# Reshaping a nanobody against an AraC/XylS-type protein from Prauserella muralis

The target is an HTH AraC/XylS-type domain-containing protein from Prauserella muralis, possibly just one domain of it. The binder is a 124-residue nanobody. Every structure and every shift in binding described here is computed, not measured.

Target sequence: MSAMIGKDCGQPAVVLRAVRLMERDPRLGTEKLNALLREAGVGRAVFDDEFALYVGMAPYEYLRVLRLSQVHAELAAARPERTRPEAVARRWGFRYGTAFVRWYSQQFAELPAQTLRG

Starting nanobody: QVQLVESGGGLVQAGGSLRLSCAASERTLYPLAMGWFRQAPGKEREFVAAITRVLGTTDYADSVKGRFTISRDNNKNTISLQMNSLKPEDTAVYYCAASLIAIDKPTESNYAHWGQGTQVTVSS

Computed backbone of the complex, before any changes:
């Protein structure tokens, strides 16, 4: 059943379900996402287009945003002397390097070490 | 750092309405939730309303349910608070806040970015 455009803001049900799954599990794997799409009868290309339109970024980018938020939350709550930012990042699926630090600082306007100390 | 700019505050008679707005000034930060808190003289800052960026899930303090409506414009990183049926007890400085995790809970500590506040005064 197609979403109604213009009246309900064009929110396709499969995108909303995907967002809910991602927010509950920021490490949501491709297998679970594909299972959702198969159940809904929606092709991956259509899903990606609708997701980007509704969310404003690609599914993989949104999952990265969510995982970075988890890293931030852990660092903010952590004891600096017992915590290494690299270990926290790895727990959320990142290799600690220049790309991770760039993504993190773009999202939070601070470095991982700053979050840990502050 | 993200700067949040509130507007729309002022003086209004009891029973009247005001609409507050809050926008991120010039950053590309992607807040996952935004909301409003308020602080009356001599009282602690209290939660008013919040909305999540993507799902649009809302939460309201009991004292404002049915009178206040929060809404969002994701394309502009802007939220609004429509305040109807205002009472003198709504008099406070209203603060916009942004969270970098996907929450709509009243917990102040989950909001990392704050505006400078806008005064709302409701006269009897």
């Amino acid at each position: 059943m197609s979403a109604m455009i213009g009246k309900d803001c064009g929110q396709p049900a499969v995108v909303l379900r995907a967002v809910r799954l991602m927010e509950r599990d920021p490490r949501l794997g491709t297998e679970k996402l594909n299972a959702l799409l198969r159940e809904a009868g929606v092709g991956r290309a259509v899903f990606d287009d609708e997701f980007a339109l509704y969310v404003g970024m690609a599914p993989y980018e949104y999952l990265r945003v969510l995982r970075l938020s988890q890293v931030h939350a852990e660092l903010a709550a952590a004891r600096p002397e017992r915590t290494r930012p690299e270990a926290v990042a790895r727990r959320w699926g990142f290799r600690y390097g220049t790309a991770f630090v760039r993504w993190y600082s773009q999202q939070f306007a601070e470095l991982p070490a700053q979050t840990l100390r502050g | 750092q993200v700067q949040l700019v509130e507007s729309g505050g002022g003086l209004v008679q009891a029973g009247g309405s005001l609409r507050l707005s809050c926008a991120a000034s010039e950053r590309t930060l992607y807040p996952l939730a935004m909301g409003w808190f308020r602080q009356a003289p001599g009282k602690e800052r209290e939660f008013v309303a919040a909305i999540t960026r993507v799902l649009g899930t809302t939460d309201y303090a009991d004292s404002v349910k049915g009178r206040f409506t929060i809404s969002r414009d994701n394309n502009k990183n802007t939220i609004s608070l429509q305040m109807n049926s205002l009472k003198p007890e709504d008099t406070a400085v209203y603060y916009c806040a942004a969270s970098l995790i996907a929450i709509d809970k009243p917990t102040e500590s989950n909001y990392a970015h704050w505006g400078q506040g806008t005064q709302v005064t409701v006269s009897s």

Numbering runs sequentially along each chain, with no antibody scheme applied.

The starting design engages a mostly helical surface with all three CDR loops. In CDR1, Tyr30 rests on target Met57 and Leu32 on target Val65. In CDR2, Val54 nestles among target Val19, Tyr54, Val55 and Tyr62, with a backbone hydrogen bond to Tyr54, while Leu55 lies against target Val19 and Arg20. In CDR3, Leu100 makes a backbone hydrogen bond to target Ser69 and meets target Phe108. Binder Ile101 also touches Ser69, and Ala102 sits against target Glu23.

Each round alters the parent sequence, meaning the best design so far, and is compared with it.

## Round 1: L100Y

Once L100Y is in the sequence, predicted affinity is far higher. This CDR3 position keeps its backbone hydrogen bond to target Ser69 and its contact with Phe108, and the tyrosine also reaches target His72. A broad aromatic ring plausibly suits these two ring-bearing neighbours better than leucine does. Elsewhere, binder Leu55 gains target Leu16, while binder Ile101 loses Ser69. The variant becomes the parent sequence.

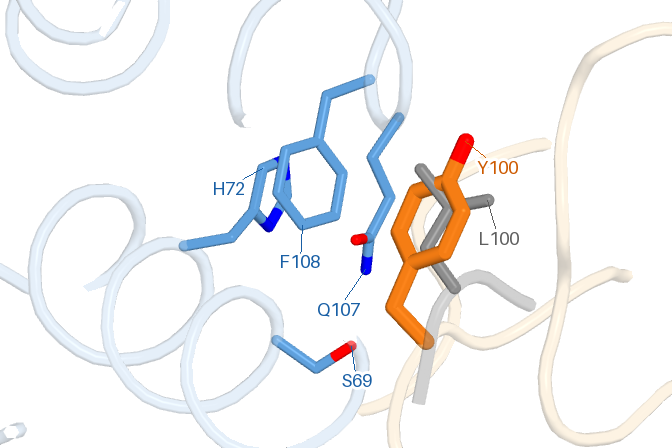
L100Y beside target Ser69, His72, Gln107 and Phe108, with the old side chain in gray, the new one in orange and target residues in blue. Each close-up shows one of several predicted models, with close polar atoms joined by dashes; some don't hold up in repeat predictions, and the text doesn't count them.

## Round 2: L32P

The L32P mutant is expected to bind far less avidly than the parent sequence. In the parent, Leu32 of CDR1 only grazes target Tyr62, Val65, Leu66 and Ser69, yet proline leaves the nanobody without a reliable modelled placement. Proline restricts the backbone and removes an amide hydrogen, so it may distort the loop. Leu32 stays.

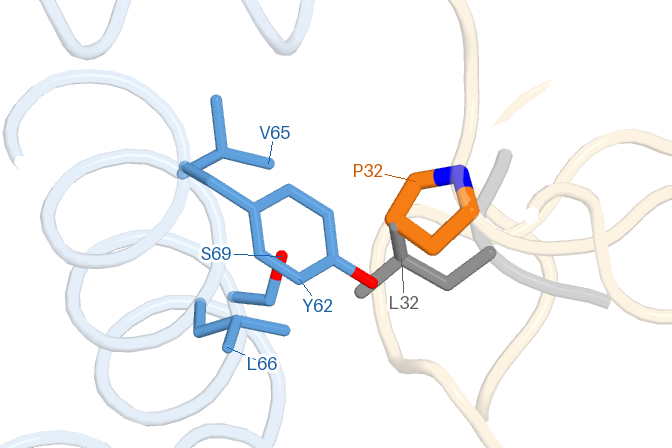
L32P with target Tyr62, Val65, Leu66 and Ser69.

## Round 3: L32F

With L32F, the binder is predicted to rank far below the parent sequence. Leucine's light contact with the target's Tyr62–Ser69 stretch gives way to a complex with no dependable arrangement. Phenylalanine is also hydrophobic, so that property alone seems insufficient, and its rigid ring may not fit the space. The change is dropped.

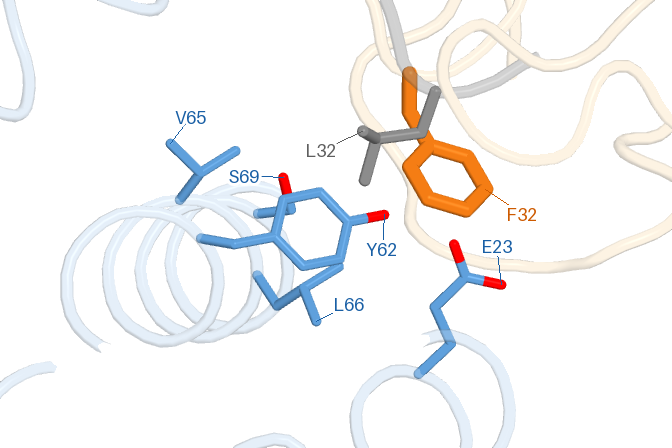
L32F with target Glu23, Tyr62, Val65, Leu66 and Ser69.

## Round 4: A102N

If A102N is introduced, the computed verdict for binding is impairment. Asparagine keeps this CDR3 position against target Glu23 and adds a hydrogen bond to it. That bond may not repay the cost of stripping water from two polar groups and fitting in a larger side chain. Ala102 is retained.

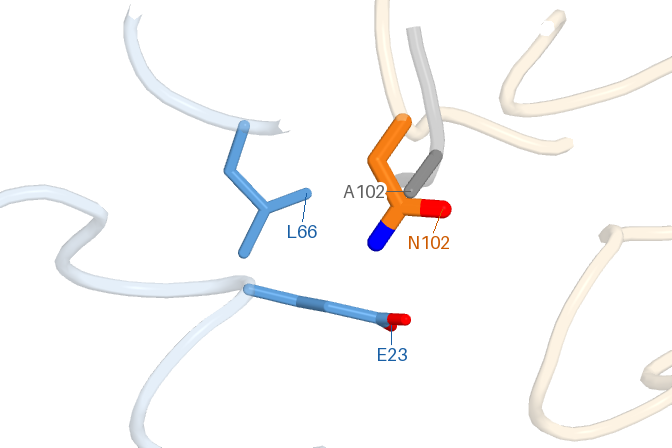
A102N near target Glu23 and Leu66.

## Round 5: Y30R

Introduced into this binder, Y30R is a large setback for predicted binding. In the parent, Tyr30 of CDR1 hydrogen-bonds to the backbone of target Val55 and lies against Met57 and Val65. Arginine loses all of this and merely brushes target Gly56, although binder Leu29 picks up target Gln107. A flexible, charged side chain appears to be a poor substitute for a ring on this nonpolar patch. The parent sequence stands.

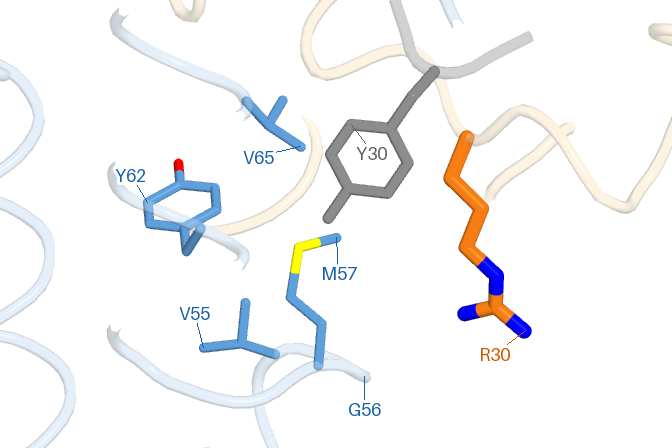
Y30R among target Val55, Gly56, Met57, Tyr62 and Val65.

## Round 6: Y30G/L32A

Once Y30G/L32A is in the sequence, expected affinity is far lower. Gly30 loses the hydrogen bond to target Val55 and only skims Met57, Tyr62 and Val65. Ala32 holds no lasting contact, and the nanobody shifts on the target. Removing so much CDR1 surface probably loosens the fit, but the loss cannot be divided between the two changes. Neither is kept.

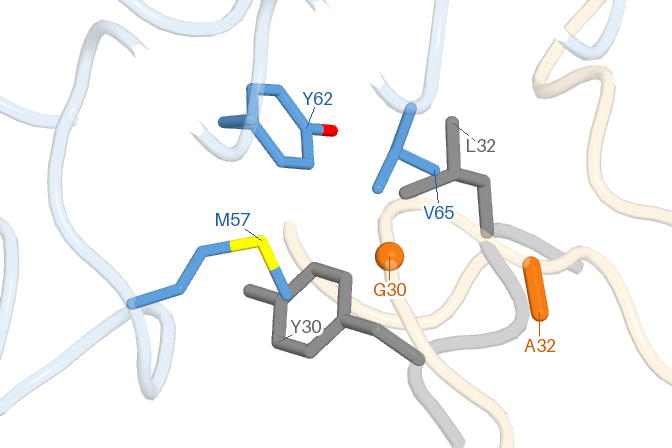
Y30G/L32A with target Met57, Tyr62 and Val65, the old binder laid onto the new pose.

## Round 7: I101V/A102P

The I101V/A102P mutant is predicted to bind about as well as the parent sequence. Binder Ile101 has only a faint contact with target Ala73, which valine gives up, while Pro102 rests on target Glu23 as alanine does. Binder Thr28 gains a hydrogen bond to the backbone of target Gln106. These compact, nonpolar residues seem to be tolerated together, but with no clear gain the parent remains.

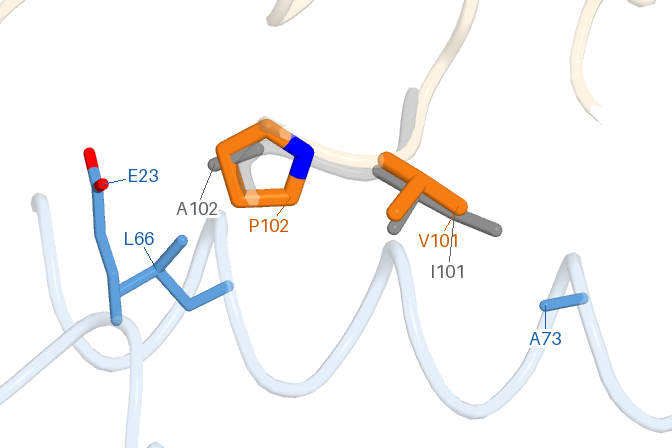
I101V/A102P near target Glu23, Leu66 and Ala73.

## Round 8: L32V

With L32V, the binder ranks far below the parent sequence in predicted binding. Val32 settles against target Leu66, where leucine has only glancing contacts, and binder Leu29 gains target Gln107. However, the whole pose moves. The shorter side chain, branched close to the backbone, may fail to support the arrangement that leucine allows. Leu32 stays.

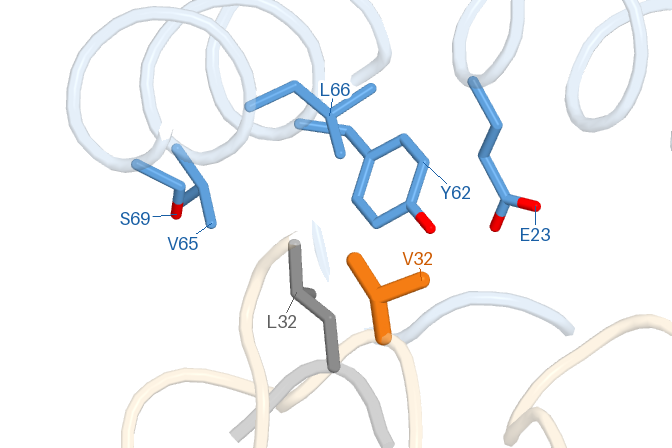
L32V with target Glu23, Tyr62, Val65, Leu66 and Ser69.

## Round 9: L32K

If L32K is introduced, the modelled verdict is severe impairment of binding. No trustworthy pose emerges once a charge replaces leucine beside the target's largely nonpolar Tyr62, Val65 and Leu66. Taken with the other replacements here, this suggests that leucine's particular shape and nonpolar character matter more than its light contacts imply. The change is discarded.

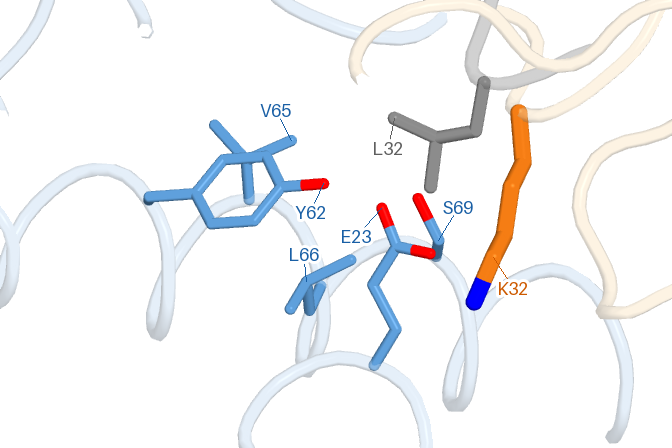
L32K with target Glu23, Tyr62, Val65, Leu66 and Ser69.

## Round 10: Y100Q

Introduced into this binder, Y100Q is a major setback for expected binding. Tyr100 spans target His72 and Phe108 and bonds through its backbone to Ser69, whereas the glutamine variant cannot be placed with confidence. A flexible polar amide presumably cannot replace the ring's flat packing surface. Tyr100 is retained.

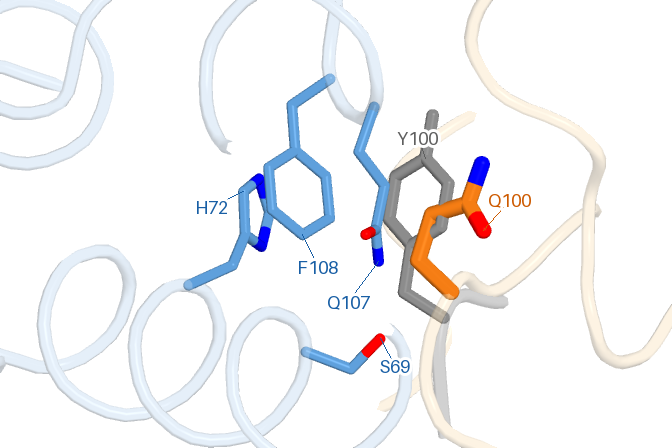
Y100Q with target Ser69, His72, Gln107 and Phe108, the variant laid onto the earlier design's pose.

## Round 11: Y100N

Once Y100N is in the sequence, computed affinity is far lower. Asparagine preserves the backbone hydrogen bond to target Ser69 and the contact with Phe108, but loses His72. These are the same partners that the original leucine has. Tyrosine's advantage therefore seems to lie in its size and reach toward His72, since the backbone bond does not distinguish them. The parent is unchanged.

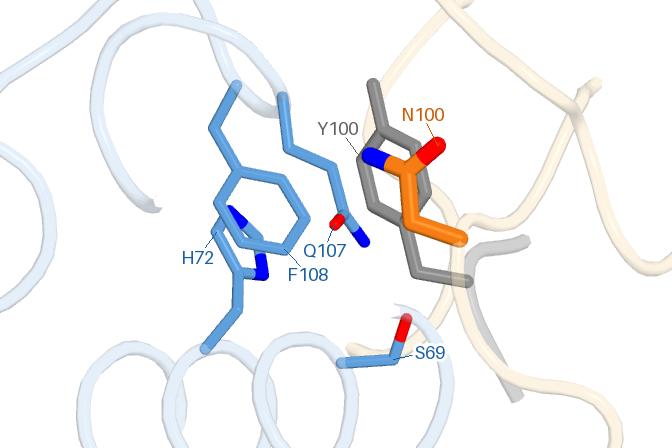
Y100N with target Ser69, His72, Gln107 and Phe108.

## Round 12: V54M/L55I

The V54M/L55I mutant is expected to bind much less avidly than the parent sequence. In CDR2, Met54 still meets target Val19, Val55 and Tyr62 and adds a backbone hydrogen bond to target Tyr54. Ile55 keeps target Leu16, Val19 and Arg20. The contacts do not explain the drop, and neither change can be singled out. Both are dropped.

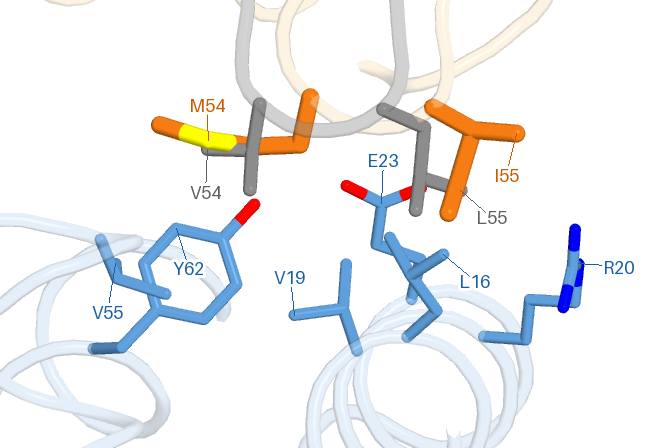
V54M/L55I with target Leu16, Val19, Arg20, Glu23, Val55 and Tyr62.

## Round 13: A102K

With A102K, the binder is predicted to rank below the parent sequence. Despite its opposite charge, lysine hardly meets target Glu23, against which alanine sits closely. Binder Tyr30 gains a backbone hydrogen bond to target Gln107 and Leu32 gains target Leu66, but binder Leu55 loses target Leu16. As with asparagine, a larger polar side chain seems to suit this spot less well than a compact nonpolar one. Ala102 stays.

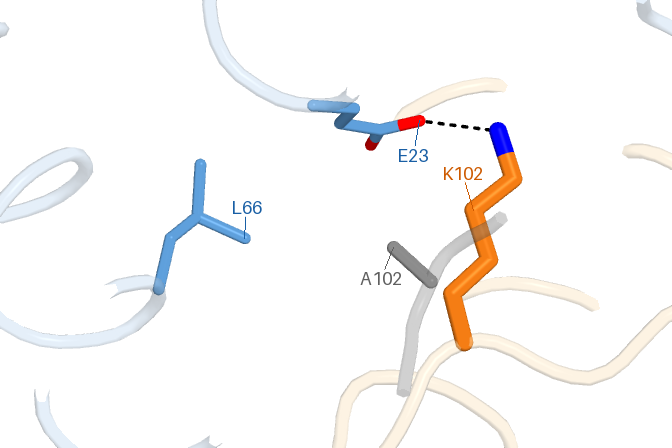
A102K near target Glu23 and Leu66.

## Round 14: I103T/N110L

If I103T/N110L is introduced, the computed verdict for binding is improvement. Both positions are in CDR3. Threonine gives up Ile103's marginal contact with target Glu23, and position 110 has no steady partner before or after. Binder Ile101, meanwhile, regains target Ser69. The benefit may come indirectly through loop shape, and neither change can be credited alone. Both enter the parent sequence.

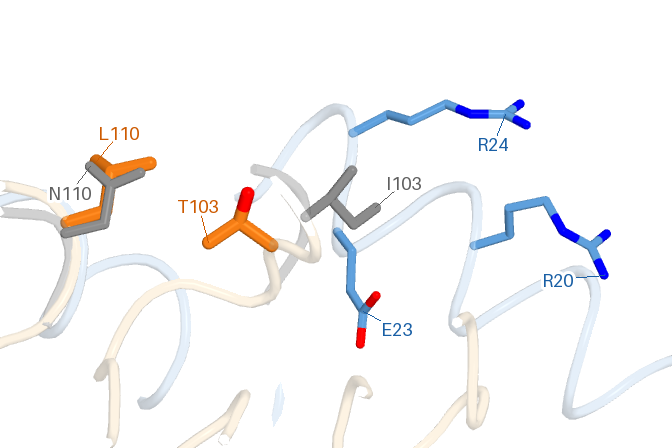
I103T/N110L with target Arg20, Glu23 and Arg24.

## Round 15: V54M/A102Y

Introduced into this binder, V54M/A102Y is a large setback for predicted binding. In the parent, Val54 sits among target Val19, Tyr54, Val55 and Tyr62, and Ala102 meets target Glu23. With both enlarged, no convincing pose is found. Crowding is plausible, and V54M also appears in the unfavorable pair of round 12, but neither round isolates it. The parent stands.

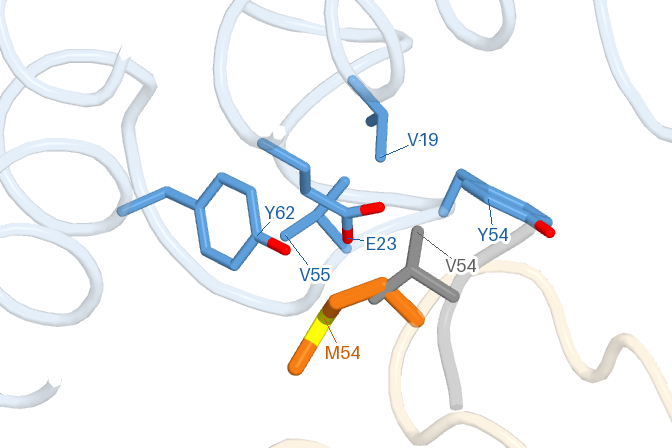
V54M with target Val19, Glu23, Tyr54, Val55 and Tyr62.

## Round 16: P31I

Once P31I is in the sequence, predicted affinity is higher. Neither residue at this CDR1 position holds a steady target contact, but the pose shifts. Binder Tyr30 trades target Met57 for Gln107, Leu32 settles against target Tyr62, and binder Arg53 gains a hydrogen bond to the backbone of target Val55. Removing proline's constraint may let the loop seat its neighbours better. P31I is carried forward.

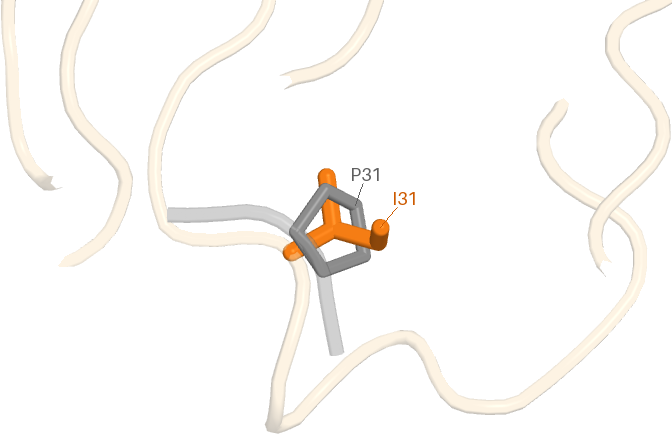
P31I, with no target residue close enough to be drawn.

## Round 17: R27Y

The R27Y mutant is expected to bind about as avidly as the parent sequence. Arg27 of CDR1 touches target Ala109, while tyrosine finds no stable partner. Binder Leu29 gains target Gly56 and Met57, which may offset that loss, or the Ala109 contact may simply contribute little. The parent keeps Arg27.

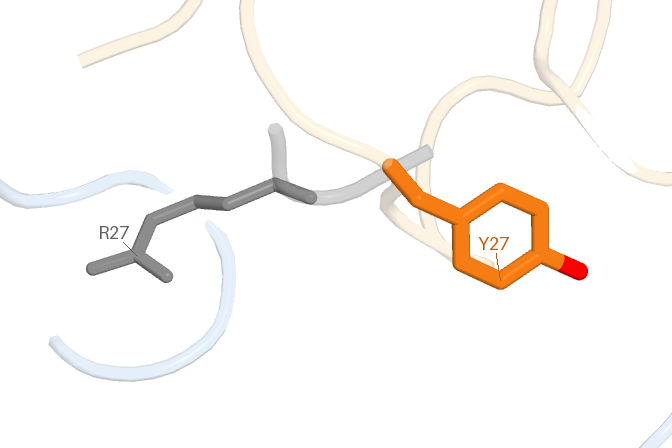
R27Y, with the old binder laid onto the new pose and no target residue close enough to be drawn.

## The resulting design

The best design comes from round 16 and carries P31I/L100Y/I103T/N110L. Its predicted binding is far better than that of the start, and its interface is modelled with confidence.

Final sequence: QVQLVESGGGLVQAGGSLRLSCAASERTLYILAMGWFRQAPGKEREFVAAITRVLGTTDYADSVKGRFTISRDNNKNTISLQMNSLKPEDTAVYYCAASYIATDKPTESLYAHWGQGTQVTVSS

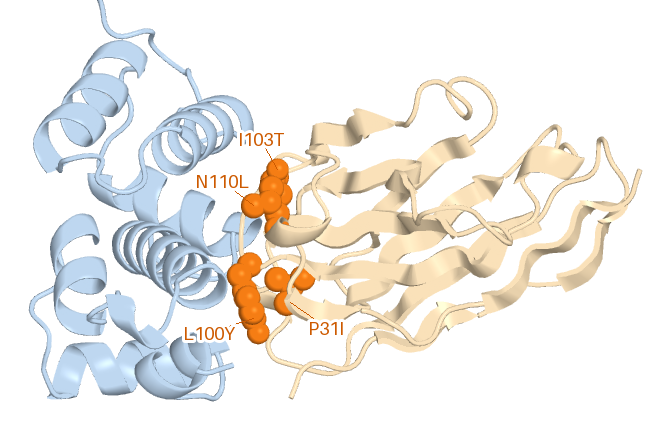
The whole final complex, with the target in pale blue, the binder in pale orange and the side chains that differ from the start as orange spheres.

## What this target wants from a binder

The predictions favor tyrosine at binder position 100, lying against target His72 and Phe108 with its backbone bonded to Ser69. Leucine and the polar amides do far worse. Beside it, Ile101 meets target Ser69 and Ala73. Position 102, against target Glu23, does best with a compact nonpolar residue: alanine, or proline when paired with Val101. Asparagine and lysine look like natural partners for glutamate, yet both lower predicted binding.

In CDR1, the models favor Tyr30, which finally rests on target Val65 and Gln107 and hydrogen-bonds to Gln106, and Leu32 against target Tyr62. They argue against arginine at 30, against shrinking both residues together, and against proline, phenylalanine, valine or lysine at 32. Position 27 appears more forgiving.

In CDR2, they favor keeping Val54 against target Val19, Val55 and Tyr62, and Leu55 against target Leu16, Val19 and Arg20. Binder Arg53 adds a hydrogen bond to the target backbone. Both pairs containing Met54 fare far worse.

Behind these contacts, the predictions favor Ile31 and the Thr103/Leu110 pair, which probably act through loop shape. Overall, they point to closely fitted aromatic and aliphatic side chains on well-positioned loops, with no assured reward for an extra hydrogen bond or an opposite charge.